# Fitting a minibinder to the phosphocarrier protein HPr

The surface this binder covers on HPr, a bacterial phosphocarrier protein from the Terrabacteria group, consists mainly of two helical stretches and the loops beside them. Much of it is nonpolar, with some polar and charged side chains mixed in.

Target sequence: MHTQKLTVVNPTGLHARPAAEFCKIAGTYQSKISLKRLGENEKEGNGKSVIAVMAMGLPKGCEIEISAEGEDEYAAVEALAELVRGGFGEI

Starting binder, 70 residues: SNKKKKRIRIIDGEPGEEVEDMTKLLEAAGPPDDEEEEVMLSLERAREVMRFVLENIEAFKNGDFDAILQ

Folding the sequences together gives this model.
């Protein structure tokens, strides 16, 4: 299992098109992918499910943890982390 | 309830037709996920998610993310 922590930086957060883009990329990997919102009200959800990701409430400024487990776990986490750090084209 | 594929809970909404309808729509939307999954939502969040799902209903029925991103 490979894991990386980051902060959501784009104005929309992981909602609507950013959430769909995240899940599209996640779906290209074999690994099981999980998102966790860190903080007092931690939530965890399936990183390949747009509904689960949007439901978590991942606005700008929140800390998240991307985890992947599978043969491509390192590539998966790196690609998704780059997408999040890049702000989904909103910054 | 059709055998626990995905569960949506709206945690701060008043019981009633709106909450029930949103729950059923969101549980039916997107690709099936046979793992135990419970998704908890505030009423405000559920309305936002449902609006997006409805705007892209065919994409969610087919799991077609390219259609969403157009």
């Amino acid at each position: 299992m490979h894991t990386q922590k980051l902060t959501v930086v784009n104005p929309t957060g992981l909602h609507a098109r950013p959430a769909a883009e995240f899940c599209k990329i996640a779906g290209t990997y074999q690994s099981k992918i999980s998102l966790k919102r860190l903080g007092e009200n931690e939530k965890e959800g399936n990183g390949k499910s747009v509904i689960a990701v949007m439901a978590m409430g991942l606005p700008k400024g929140c800390e998240i943890e991307i985890s992947a487990e599978g043969e491509d776990e390192y590539a998966a986490v790196e690609a998704l982390a780059e997408l999040v750090r890049g702000g989904f084209g909103e910054i | 309830s059709n055998k626990k594929k995905k569960r949506i809970r709206i945690i701060d909404g008043e019981p009633g037709e709106e909450v029930e309808d949103m729950t059923k729509l969101l549980e039916a939307a997107g690709p099936p996920d046979d793992e135990e999954e419970e998704v908890m939502l505030s009423l405000e969040r559920a309305r936002e998610v449902m609006r997006f799902v409805l705007e892209n209903i065919e994409a969610f029925k087919n799991g077609d993310f390219d259609a969403i991103l157009q």

On the target, His15 and Ala16 lead into a helix bearing Arg17, Ala20, Glu21, Cys23 and Lys24. Ser49 leads into another bearing Val50, Ile51, Ala52, Met54 and Ala55.

Every structure and effect described here comes from a computer model's assessment of the interface, not from measurement. Each mutant is made from the best design so far, the incumbent, and compared with it.

1. What does L41M do in the binder's second strand? Prediction: it improves binding in the model, and the mutant becomes the incumbent. Leucine and methionine both rest against the target's Ala55, while the binder's Arg45 loses its hydrogen bond to target His15. The flexible, unbranched methionine may settle more comfortably over the small alanine, though the contacts alone do not explain the gain.

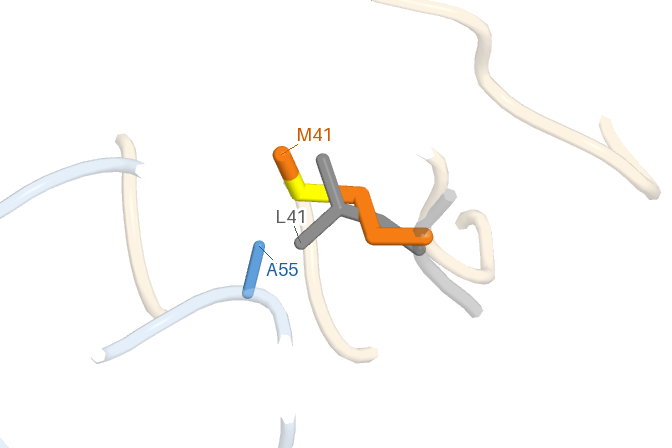
L41M beside target Ala55, with the old side chain gray, the new one orange and the target's residues blue. Throughout, dashed lines are the polar contacts of just the one model drawn; the text goes by what most predictions agree on, which may be fewer bonds.

2. How does T23Q, in the binder's first helix, fare? Prediction: this mutant is a poorer predicted binder, so Thr23 stays. Neither threonine nor glutamine keeps a steady contact with the target. The cause may lie within the binder, but the interface offers no explanation.

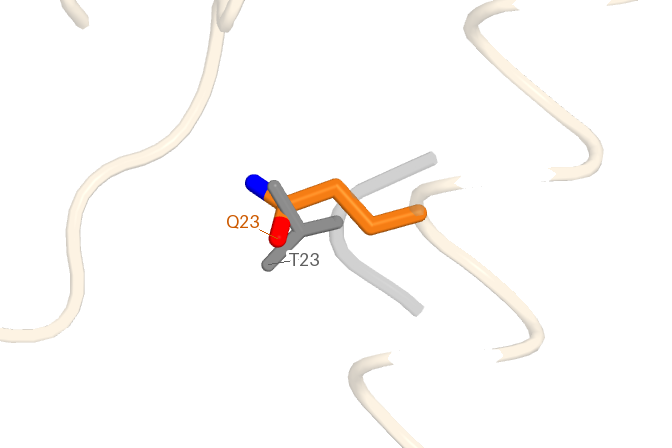
T23Q, with the old binder laid onto the new pose and no target residue near enough to draw.

3. What follows when R45H puts histidine in the binder's second helix? Prediction: the mutant is far less likely to bind, by the model, and is dropped. Arg45 lies against the target's Ala55, whereas with histidine the binder cannot be placed reliably. A short, rigid ring may be a poor substitute for the pliable hydrocarbon stem of arginine.

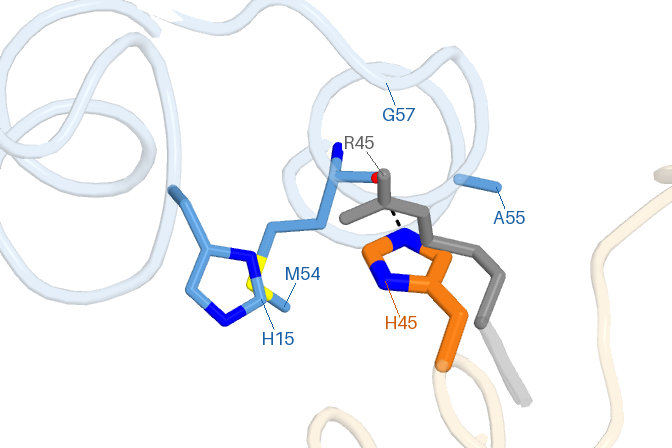
R45H with target His15, Met54, Ala55 and Gly57.

4. Does the extra carbon of V49I matter in the same helix? Prediction: modelled binding is reduced, and Val49 remains. Valine touches the target's Met54, and isoleucine reaches Ala55 as well. Touching more of the target need not mean fitting it better, and the added bulk may crowd a space that valine already fills.

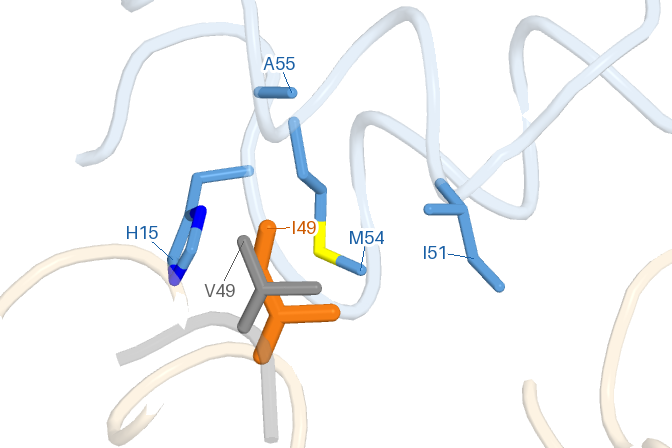
V49I with target His15, Ile51, Met54 and Ala55.

5. What comes of E36H, which removes a negative charge from a binder loop? Prediction: the edit is expected to be harmful and is not kept. Neither side chain holds a lasting contact with the target. Elsewhere the binder's Leu26 comes to rest on target Ile51, which does not account for the decline.

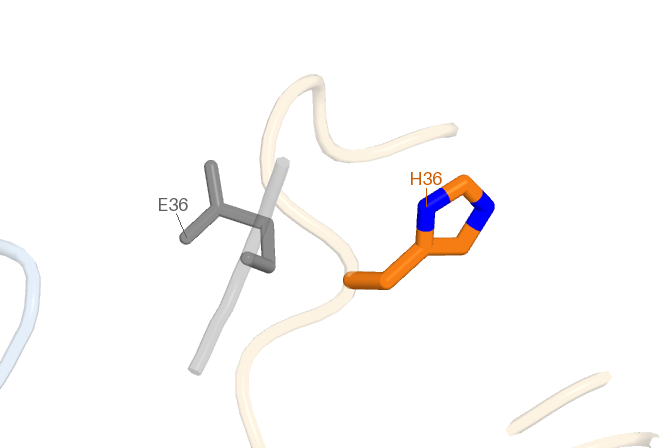
E36H, with the old binder superposed on the new pose and no target residue within drawing range.

6. How does the binder's third helix respond to F65P? Prediction: computed binding is greatly reduced, so the incumbent stands. Phe65 lies against the target's Lys24 and Val50, but proline only grazes Lys24. Proline offers less nonpolar surface and lacks the backbone amide hydrogen used in helical bonding, so both packing and helix shape may suffer.

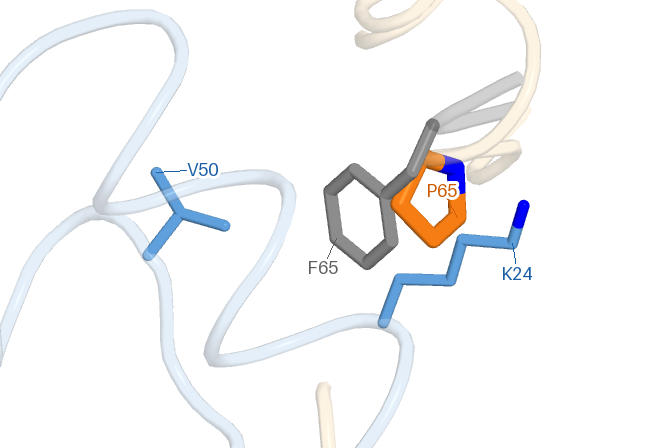
F65P with target Lys24 and Val50.

7. What about F65L at the same position? Prediction: this mutant is a better predicted binder and takes over as incumbent. Leucine keeps the contacts with target Lys24 and Val50 and adds Cys23, while the binder's Asp66 now nestles against Lys24. The site apparently suits a substantial, helix-friendly nonpolar residue without requiring an aromatic ring.

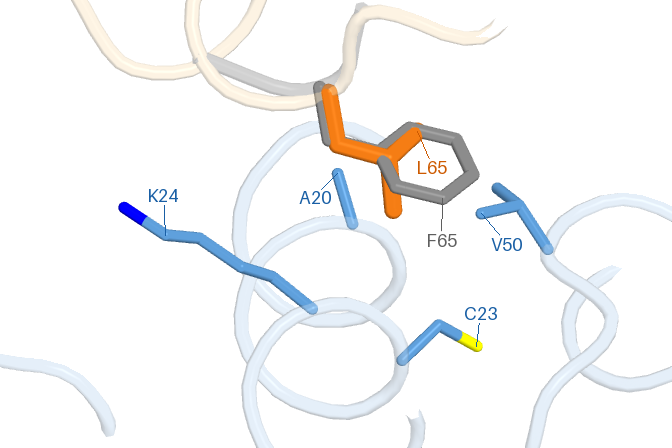
F65L with target Ala20, Cys23, Lys24 and Val50.

8. What happens when F52I makes a similar exchange in the binder's second helix? Prediction: it severely impairs modelled binding, and Phe52 is retained. The phenylalanine spans the target's Ala16 and Met54, linking the two stretches of the site. The isoleucine mutant yields no dependable arrangement of the complex, perhaps because its shorter, branched side chain cannot bridge that gap.

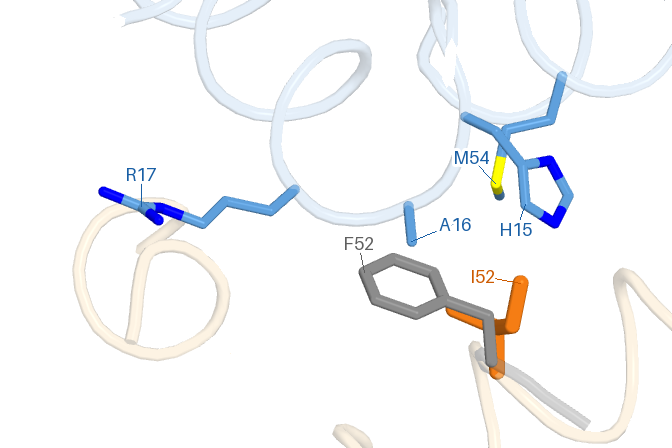
F52I with target His15, Ala16, Arg17 and Met54.

9. What is the effect of neutralizing a third-helix charge with D66Q? Prediction: the edit is harmless in the model but brings no clear gain, so Asp66 stays. Aspartate forms a salt bridge with the target's Lys24. Glutamine makes a hydrogen bond instead and still leans on the lysine, suggesting that a neutral polar partner serves about as well.

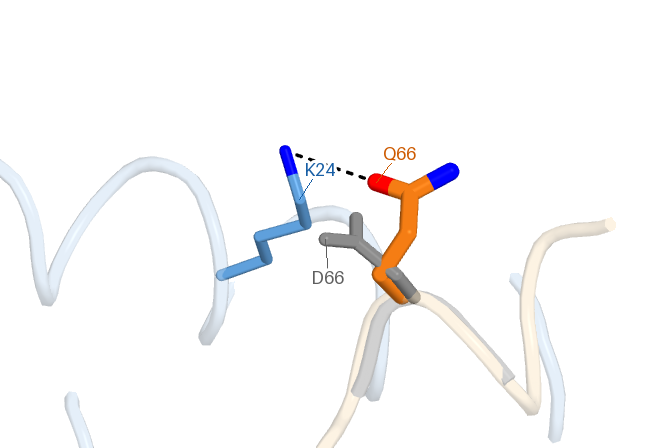
D66Q beside target Lys24.

10. Does trimming a side chain in the binder's second helix with M50A change anything? Prediction: the mutant is more likely to bind, by the model, and is carried forward. Neither residue touches the target consistently, so the contacts leave this result unexplained. Alanine favors helices, and an effect on the binder's own structure is one possibility.

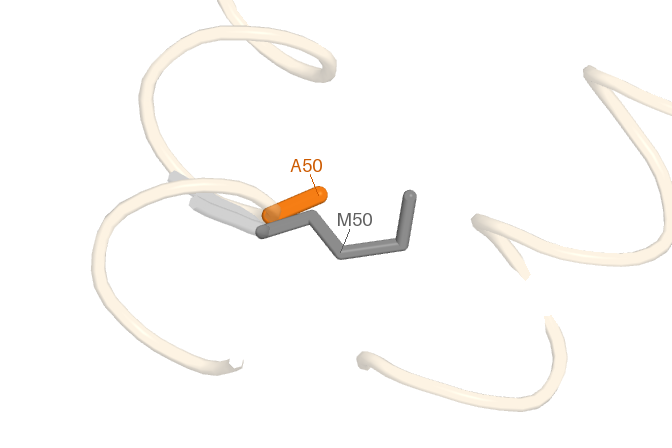
M50A, with no target residue close enough to be shown.

11. How does R45F fare in the same helix? Prediction: this mutant is a far poorer predicted binder and is set aside. Arginine rests on the target's Ala55, while phenylalanine meets His15 and Met54 too. As with histidine, a rigid ring may sit awkwardly here, even though this one touches more of the target.

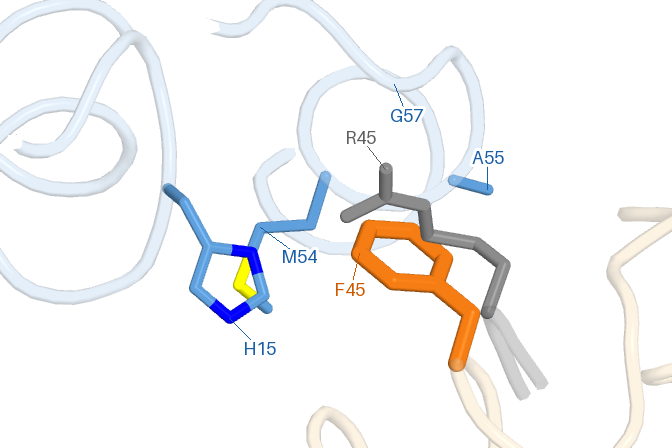
R45F with target His15, Met54, Ala55 and Gly57.

12. What happens when G30E gives a binder loop an acidic side chain? Prediction: computed binding is improved, making this the new incumbent. Glycine only brushes the target's Ile51. Glutamate lies against target Ser49, Val50 and Ile51, hydrogen bonding to Ser49 and to the backbone of Val50 and Ile51. The binder's Leu26 also gains contact with Ile51. Backbone amides at the start of a helix lack partners within it, so the carboxylate probably caps this target helix.

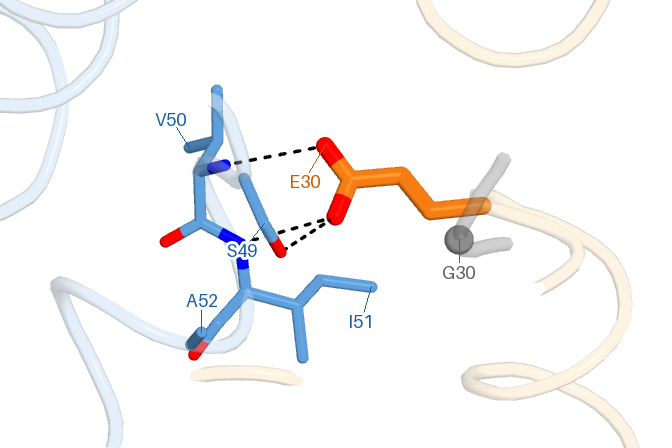
G30E with target Ser49, Val50, Ile51 and Ala52.

13. How does R45L, placing leucine in the second helix, compare? Prediction: modelled binding is essentially unchanged, and the incumbent keeps Arg45. Leucine preserves the contact with target Ala55, although the binder's Leu69 loses a backbone hydrogen bond to target Arg17. This suggests that aliphatic packing matters more than charge at position 45. The comparison with the rings is imperfect, since they are tested in binders without Glu30.

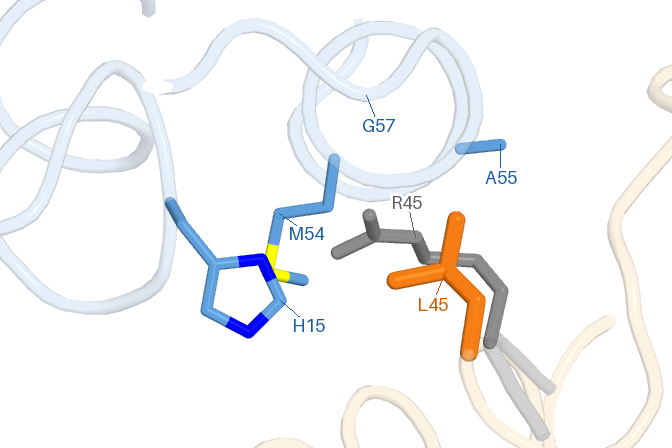
R45L with target His15, Met54, Ala55 and Gly57.

14. What does a branched side chain do in the second strand, with M41I? Prediction: the mutant is about as likely to bind, by the model, so Met41 stays. Both residues sit on the target's Ala55. The binder's Lys6 and Ala29 gain contact with target Ile51 as its Val49 and Val53 lose it, and its Arg45 hydrogen bonds to the backbone of target Met54. These shifts may roughly cancel.

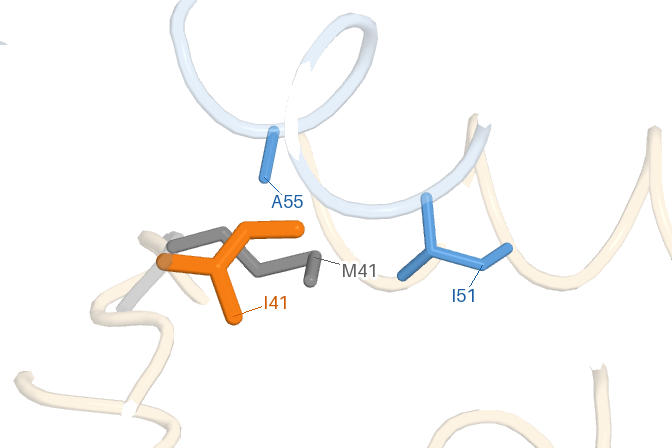
M41I with target Ile51 and Ala55.

15. What results from I68W in the binder's third helix? Prediction: the edit is expected to be very harmful, and Ile68 remains. Isoleucine touches the target's Ala20 and makes a backbone hydrogen bond with Arg17. Tryptophan covers target Ala16, Ala20 and Val50 but loses that bond. Elsewhere, the binder's Ala29 and Phe60 replace Leu26 and Val53 against target Ile51, its Glu37 hydrogen bonds to target Asn46, and its Leu69 leaves target Ala20. Such widespread change suggests that the large ring shifts the binder out of its seat.

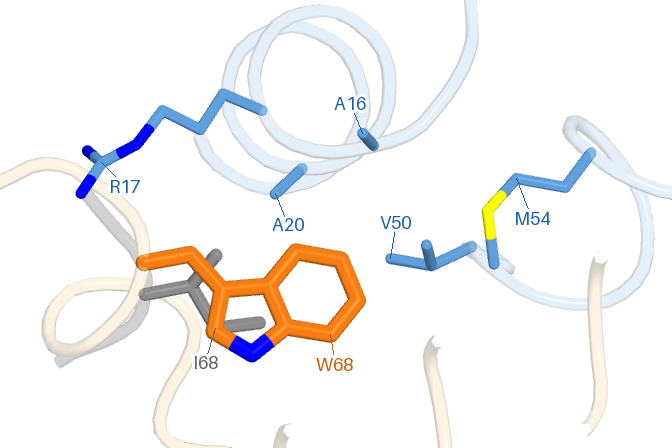
I68W with target Ala16, Arg17, Ala20, Val50 and Met54.

16. How does the second strand take M41W? Prediction: computed binding is sharply reduced, and the incumbent holds. Met41 rests on the target's Ala55, but the model finds no convincing placement for the tryptophan mutant. Leucine, methionine and isoleucine all make that contact, so tryptophan is probably too bulky for the space.

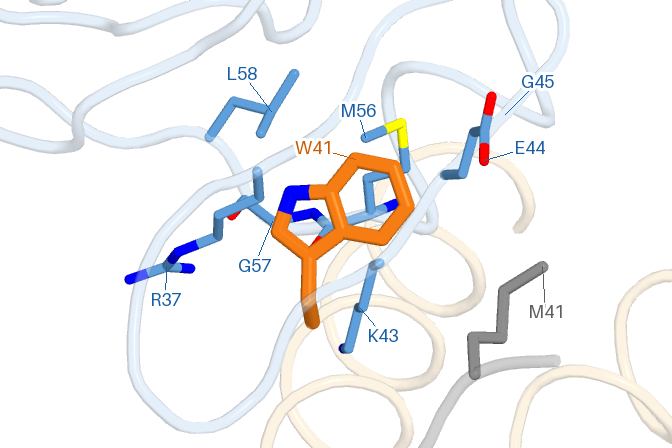
M41W laid onto the earlier design's pose, with target Arg37, Lys43, Glu44, Gly45, Met56, Gly57 and Leu58.

17. What does V39F do nearby in the same strand? Prediction: it is expected to impair binding greatly, so Val39 stays. Valine sits against the target's Ala52, whereas with phenylalanine the binder's position becomes uncertain. The strand likely approaches the target too closely here to admit a ring.

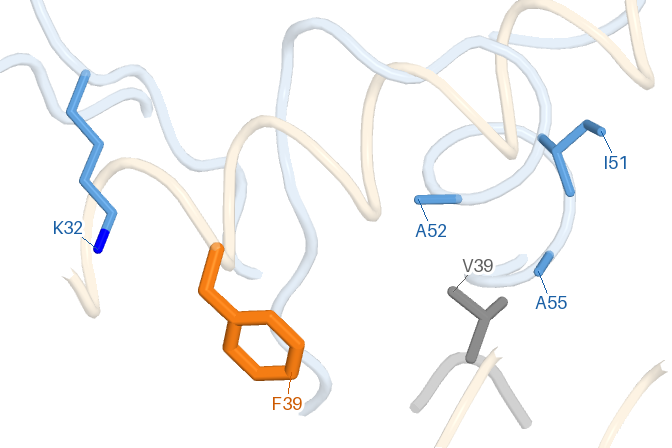
V39F laid onto the earlier design's pose, with target Lys32, Ile51, Ala52 and Ala55.

The best design overall is mutant 12, which carries G30E/L41M/M50A/F65L. It is a far better predicted binder than the start, and its interface is modelled with confidence.

Final sequence: SNKKKKRIRIIDGEPGEEVEDMTKLLEAAEPPDDEEEEVMMSLERAREVARFVLENIEAFKNGDLDAILQ

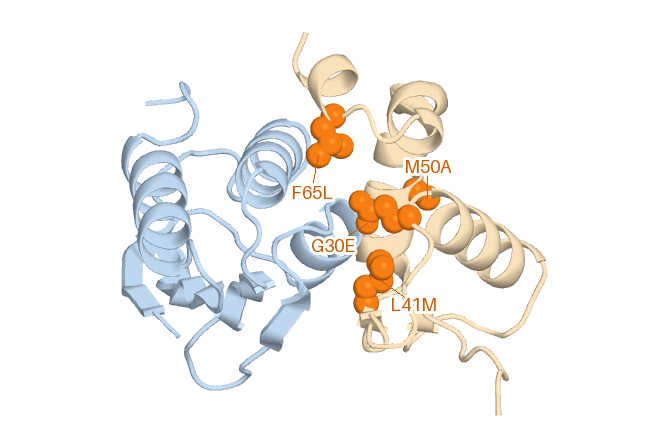
The final complex, with the target pale blue, the binder pale orange and the side chains of G30E/L41M/M50A/F65L as orange spheres.

Against HPr, the predictions favor closely fitted nonpolar side chains supported by well-placed hydrogen bonds. Facing the target's Ala52 and Ala55, they favor valine at binder position 39, methionine or isoleucine at 41, and arginine or leucine at 45. The binder's Val49 suits target Ile51 and Met54, and its Phe52 supplies the ring that spans target Ala16 and Met54. Along the other target helix, the binder's Leu65, Ile68 and Leu69 cover the region from Ala20 to Lys24.

The favored polar contacts are binder Glu30 at the start of the helix following target Ser49, aspartate or glutamine at binder position 66 beside target Lys24, and backbone hydrogen bonds from the binder's last residues to target Arg17.

The predictions argue against aromatic rings at binder positions 39, 41, 45 and 68, proline at 65, and isoleucine at 49 or 52. Away from the steady contacts, they prefer the binder's Thr23, Glu36 and Ala50 to the alternatives tried, for reasons the interface does not reveal.